Reshaping a nanobody's interface with a response regulator

A glutamate on one helix of the target sat within a ring of hydrogen bonds from a nanobody loop. The target was a response regulator transcription factor from the Terrabacteria group. Nothing here was measured at the bench: both the structures and the changes in binding were computed.

Target sequence: MSQKPDSEQGGRLDRLTSREREILECIVGGQSNKEIAATLLISEKTVKNHVSNILRKLELADRTQAAIYALKRGVAGRRLNE

Starting nanobody: EVQLLESGGGLVQPGGSLRLSCAASGRSFSSYTIGWFRQAPGKGREFVATILSAGASKYYGDSVKGRFTISRDNSKNTAYLQMNSLRAEDTAVYYCAAMLLPTRNYYKGEVYEYWGQGTQVTVSS

A model of the two together, with the target as the first chain:
């Protein structure tokens, strides 16, 4: 059973490579894998592999949870004005 | 919200080099994509370079590719533009700009939310 200390602020984000962090930011922006591939000029297969690794490293089930996790940590989060 | 201040501009001879800095104040610099744009007298604003938040992705305008290098140091809340092999046509006011979310439209100024006041670069023969 794998357990992660919940007291580590930003600790799981530190597991991400720079490329993975940029992909996570695209996910926060609502981009599909195809759109991410176009934004970063990499293949969609590569994007899928990075998303899979991001989920594993963050210990999250899906990309919706990844987006929520990232937003709570201030990653690429933009506060909307009213 | 972030405030940006450019520095490092000046007068330089053709073939010379300059390094511009874009210092950010405010929170969350490490979450921003940073772009450099320039505007020469009587001309529209031109895309120069963009670097994404973690520094893995960098893009350049065709006129500067191979001569300019964008970089960032998130621990210092600063982005840099190293300009080598400068030419008279590089004379312009250089602006740094910031946006939170990556987009394929990184070369368009209108997607950038925050702008510095600019720094003058003059390449004189």
């Amino acid at each position: 059973m794998s357990q992660k200390p919940d007291s580590e602020q930003g600790g799981r984000l530190d597991r991400l490579t720079s490329r993975e962090r940029e992909i996570l930011e695209c996910i926060v922006g609502g981009q599909s894998n195809k759109e991410i591939a176009a934004t970063l000029l990499i293949s969609e297969k590569t994007v899928k592999n990075h998303v899979s690794n991001i989920l594993r490293k963050l210990e999250l089930a899906d990309r919706t949870q990844a987006a929520i996790y990232a937003l709570k940590r201030g990653v690429a989060g933009r506060r909307l004005n009213e | 919200e972030v405030q940006l201040l450019e520095s490092g501009g000046g007068l330089v001879q053709p073939g010379g080099s300059l390094r511009l800095s874009c210092a950010a104040s405010g929170r969350s610099f490490s979450s921003y994509t940073i772009g450099w744009f320039r505007q020469a007298p009587g001309k529209g604003r031109e895309f120069v370079a963009t670097i994404l938040s973690a520094g893995a992705s960098k893009y350049y305008g065709d006129s500067v590719k191979g001569r300019f290098t964008i970089s960032r140091d998130n621990s210092k809340n600063t982005a840099y533009l190293q300009m080598n092999s400068l030419r008279a046509e590089d004379t312009a006011v250089y602006y740094c700009a910031a946006m939170l979310l990556p987009t394929r439209n990184y070369y368009k100024g209108e997607v950038y939310e925050y702008w510095g006041q600019g720094t003058q670069v003059t390449v004189s023969s």

Residues are numbered sequentially along each chain, not by an antibody scheme. That glutamate was target E22, and it bonded to the backbone of A54, G55, A56 and S57 in CDR2, the binder's second binding loop. Nearby, binder S53 hydrogen-bonded to target E25, while L101 and P102 in CDR3 lay against the adjoining surface. Each variant below mutated the working design, meaning the best nanobody up to that point.

The first variant, S31->D in CDR1, left predicted binding unchanged. The serine's hydrogen bond to the backbone of target G74 gave way to a salt bridge with target R21, and binder R104 came to rest on target T39. The exchange appeared to be roughly even, and the serine stayed.

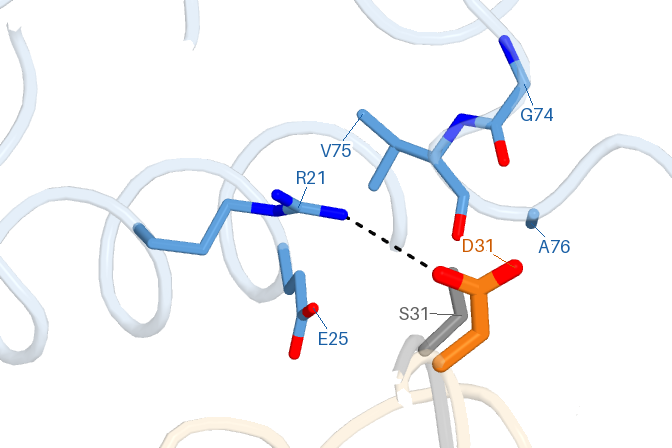
S31->D, with the old side chain in gray, the new one in orange, and target R21, E25 and G74 to A76 in blue. These views use one predicted model apiece and draw its polar contacts as dashes; the text follows the consensus of the predictions, so the two can differ.

Pairing S31->Y with S53->G reduced predicted binding sharply. The serines had hydrogen-bonded to target G74 and E25 respectively, and the variant could not be placed reliably on the target. Losing the hydroxyl that met E25 was a plausible cause, but its effect could not be separated from that of the bulky tyrosine.

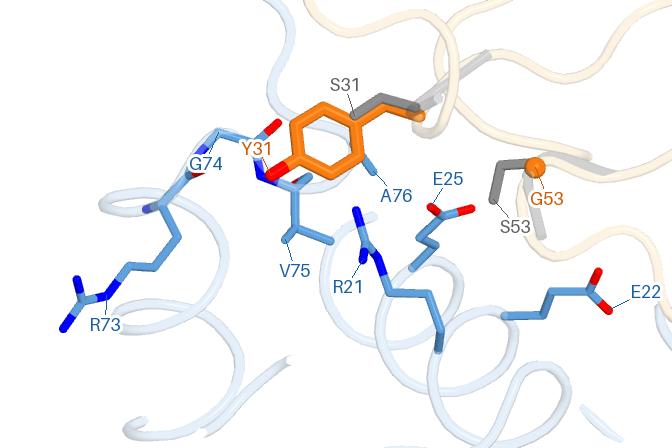
S31->Y and S53->G laid onto the earlier pose, near target R21, E22, E25 and G74.

With S30->Y, predicted binding stayed about the same. This CDR1 serine had only grazed target E25, and the tyrosine only grazed target R21. The larger side chain seemed to find little to hold at this edge of the interface, and it was not kept.

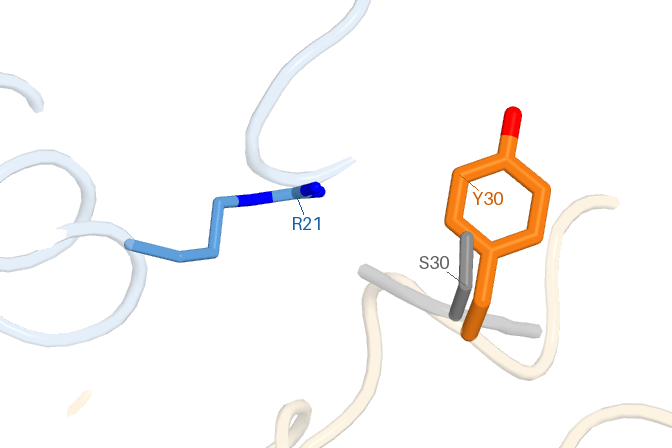
S30->Y beside target R21.

Predicted binding was reduced when S31->W came together with P102->G. Besides the serine's bond to target G74, the pair put at risk the proline's contacts with target E25 and C26 and its backbone hydrogen bond to target Q31. No dependable bound structure emerged, so either added bulk in CDR1 or a looser CDR3 could have been responsible.

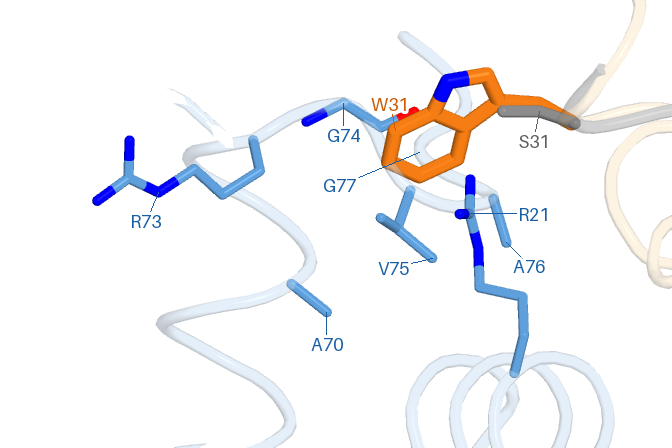
S31->W laid onto the earlier pose, near target R21, A70 and R73 to G77.

Y106->W in CDR3 greatly improved predicted binding. The tyrosine had made no lasting contact, whereas the tryptophan lay against target T39 and L41 and hydrogen-bonded to the T39 backbone. An indole offers a broad nonpolar face and an NH donor, which probably suited this spot where a helix ends and a leucine follows. Binder Y59 shifted its hydrogen bond from the backbone of target T39 to that of L40, and binder P102 lost contact with target C26. This variant became the working design.

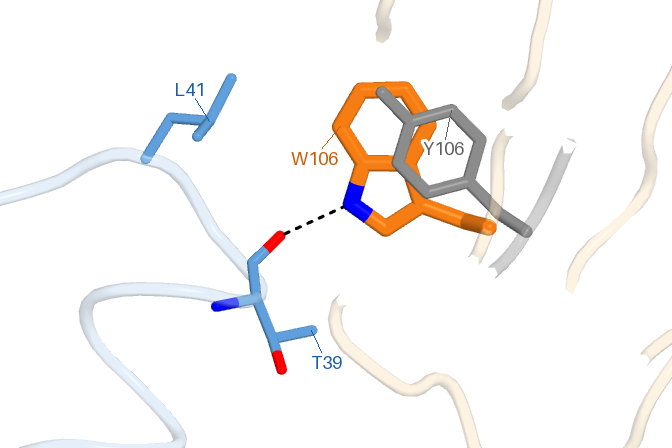
Y106->W with target T39 and L41.

The combination of S28->N and L52->H brought a large reduction in predicted binding. Binder S28 had merely brushed target G77, while L52 had rested against the central target E22. A polar ring there may have disturbed CDR2, although the variant's placement was uncertain and neither mutation was tested alone.

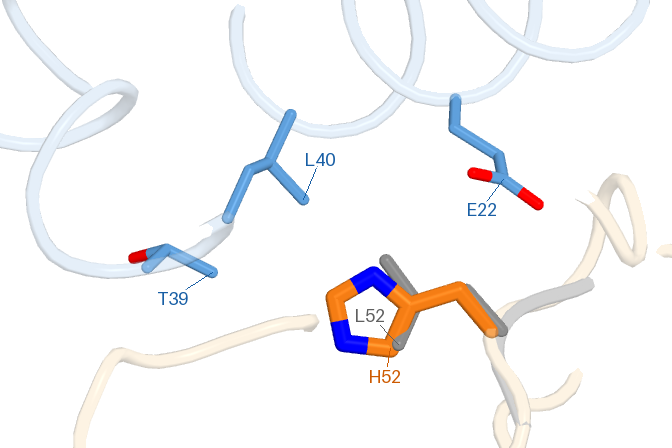
L52->H laid onto the earlier pose, near target E22, T39 and L40.

S31->N made no appreciable difference to predicted binding. In the working design the serine leaned on target A76. Asparagine extended that contact to target V75 and G77 and bonded to the G74 backbone, while binder L100 lost touch with target R78. The broader local contact brought no net gain, so the mutation was dropped.

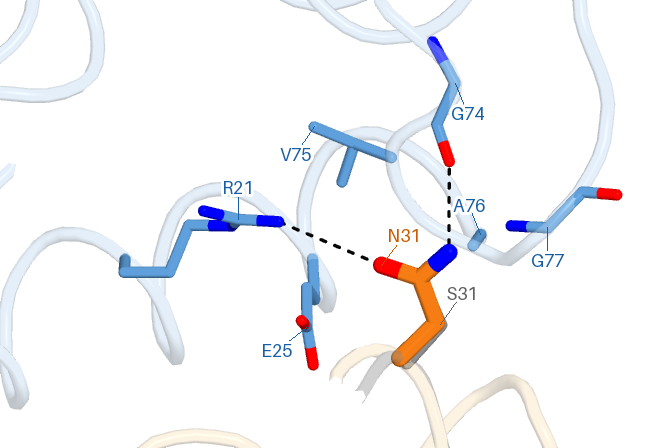
S31->N with target R21, E25 and G74 to G77.

On its own, P102->S strongly reduced predicted binding. The proline had made a backbone hydrogen bond to target Q31, and the serine variant had no trustworthy bound arrangement. Serine has the same backbone carbonyl, so the likelier loss was the ring, which restricts a loop's shape. That reading also fitted the earlier, smaller decline in the variant carrying glycine here.

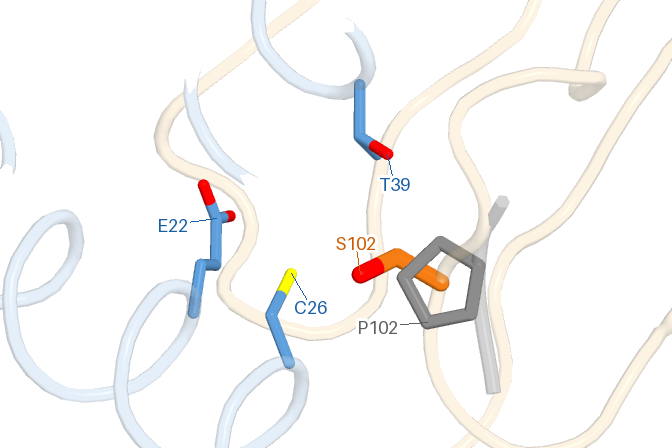
P102->S laid onto the earlier pose, near target E22, C26 and T39.

A variant carrying L101->Y and W106->Y had much reduced predicted binding. The leucine had sat against target G29 and A76, and the tryptophan against target T39 and L41; where their replacements went was unclear. Undoing the earlier gain at position 106 probably accounted for much of the drop, leaving the effect of Y101 unknown.

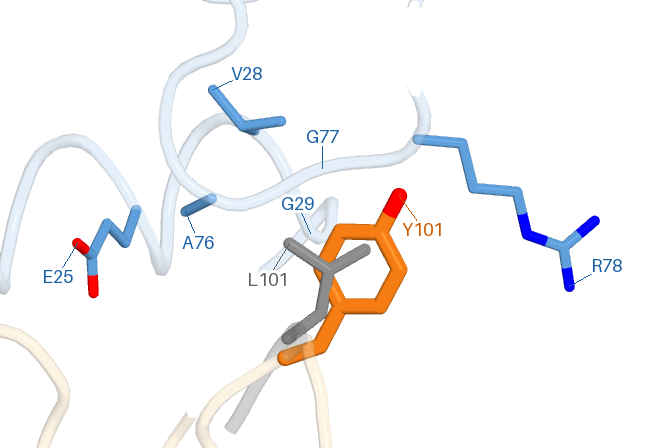
L101->Y among target E25, V28, G29 and A76 to R78.

S31->D, now in the presence of W106, left predicted binding level. The aspartate kept the contact with target A76 and bonded to the backbone of target G77, but it sat near the like charge of target E25. Binder L101 also slipped away from target G29. Gains and losses may have cancelled, and the working design stood.

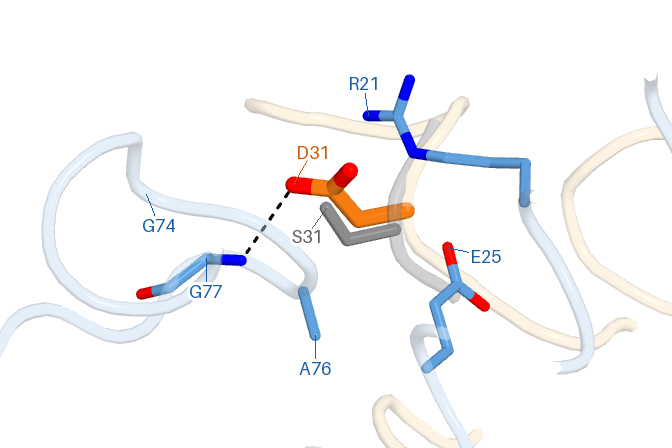
S31->D with target R21, E25, G74, A76 and G77.

After L101->T, predicted binding was essentially unchanged. The smaller threonine traded the leucine's fit against target G29 and A76 for glancing contacts with target E25, G29, Q31 and R78. Binder P102 gained contact with target T39, while binder L100 lost target R78. The leucine was retained, though its full bulk did not seem essential.

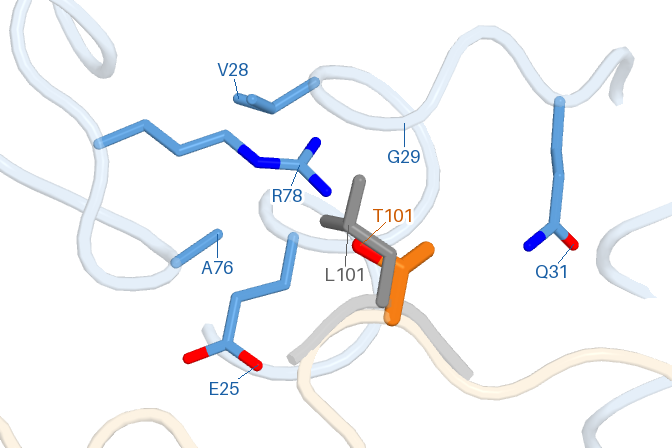
L101->T with target E25, G29, Q31, A76 and R78.

Together, Y59->M and T103->H improved predicted binding. The tyrosine had lain against target L40 and L41 and bonded to the L40 backbone, yet methionine only skimmed target T39 and L41. Position 103 stayed at the fringe of target Q31 and T39. Binder P102 regained target C26, but binder L100 and L101 lost target R78 and G29 respectively, and binder R104 lost a backbone bond to target T39. These contacts did not explain the improvement, and neither mutation could be credited alone. Both entered the working design.

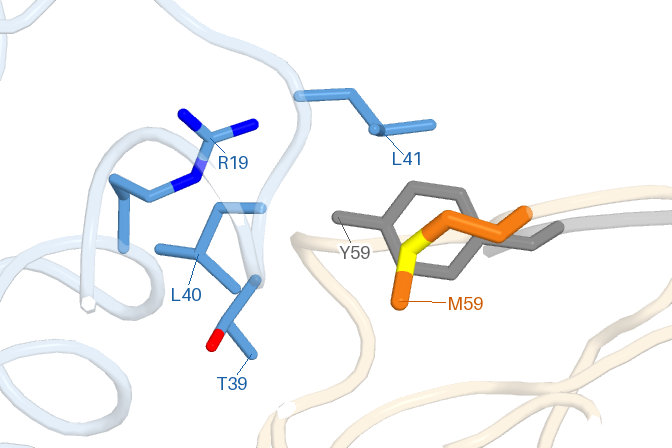
Y59->M with target R19, T39, L40 and L41.

Predicted binding held steady with L100->H and H103->N. The leucine's contact with target A76 became a faint approach to target A76, G77 and R78, and asparagine was as peripheral as the histidine it replaced. Both positions appeared tolerant, and neither mutation was carried forward.

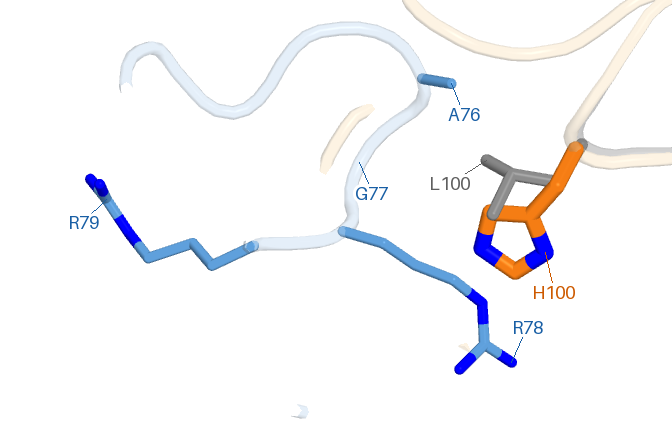
L100->H beside target A76 to R79.

G55->Y reduced predicted binding by a wide margin. The glycine's backbone had hydrogen-bonded to target E22, and with tyrosine no convincing complex was modelled. Glycine can adopt backbone angles that other residues resist, so a large side chain may have distorted the turn around the glutamate.

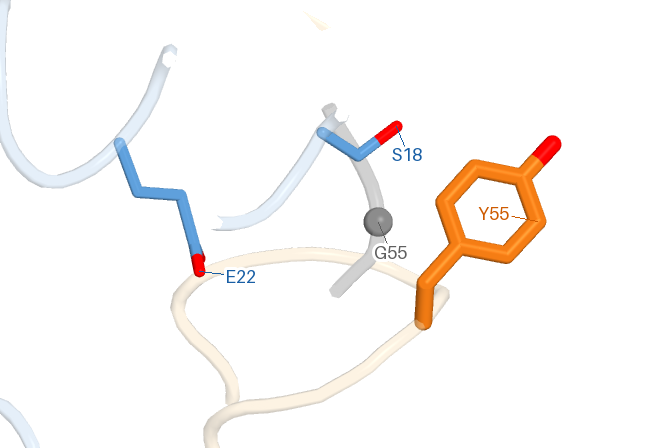
G55->Y laid onto the earlier pose, near target S18 and E22.

Tried alongside M59 and H103, S31->D once more left predicted binding unchanged. The serine had only faint contact with target E25 and G77 in this design, and aspartate settled against target A76. The closer fit apparently added little, and serine remained.

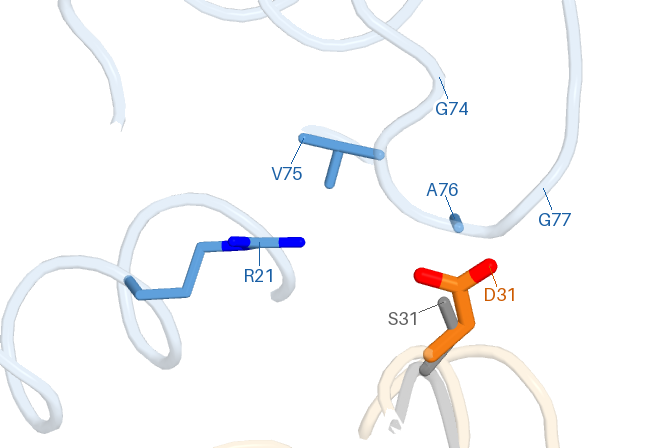
S31->D with target R21 and G74 to G77.

L101->F combined with R104->P reduced predicted binding. Where leucine had met target E25 and A76, phenylalanine met target V28, G29 and A76. Where arginine had met target A38, proline met target Q31. The shifts suggested a rearranged CDR3, but did not reveal which mutation was costly.

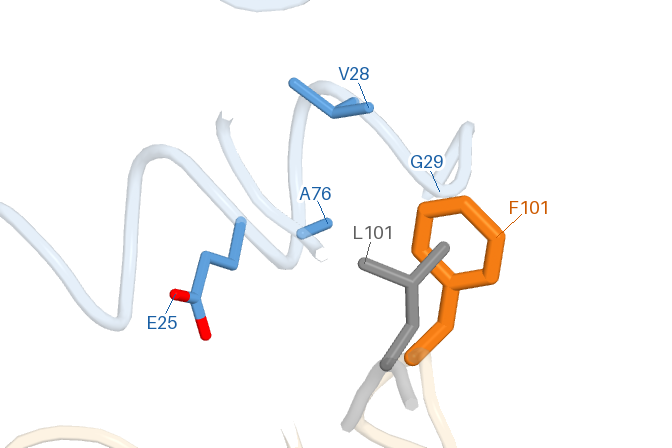
L101->F with target E25, V28, G29 and A76.

The best design overall carried Y59->M, T103->H and Y106->W. Its predicted binding was greatly improved over the start, although its modelled interface was only moderately certain.

Final nanobody: EVQLLESGGGLVQPGGSLRLSCAASGRSFSSYTIGWFRQAPGKGREFVATILSAGASKMYGDSVKGRFTISRDNSKNTAYLQMNSLRAEDTAVYYCAAMLLPHRNWYKGEVYEYWGQGTQVTVSS

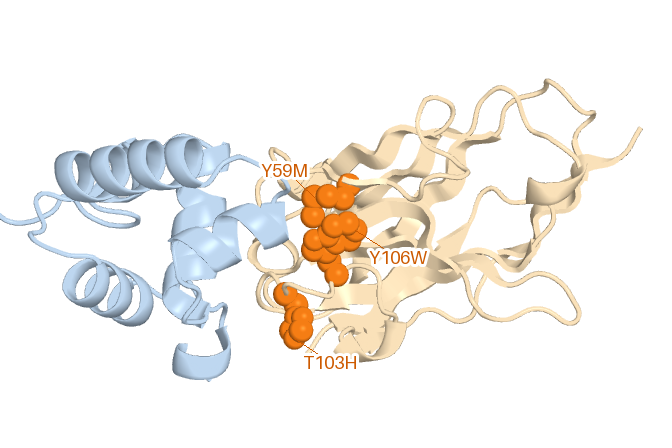
The final complex, with the target in pale blue, the binder in pale orange, and binder M59, H103 and W106 as orange spheres.

The predictions favored a binder whose CDR2 wrapped its backbone around target E22. That meant small residues from 54 to 57, especially glycine at 55, with L52 alongside and the serines at 53 and 57 bonding to target E25 and R19 respectively. In CDR3 they favored proline at 102, by target E25, C26 and Q31, and tryptophan at 106 against target T39 and L41, the clearest single gain. M59 and H103 were favored as a pair, for reasons that remained unclear.

There was more freedom at binder positions 30 and 100, among small polar residues at 31, and between leucine and threonine at 101. The predictions argued against bulk at 55, removing the proline at 102, or returning to tyrosine at 106. Changes at 52 and 53, aromatic rings at 31 or 101, and proline at 104 also looked risky, though those were seen only in paired mutations.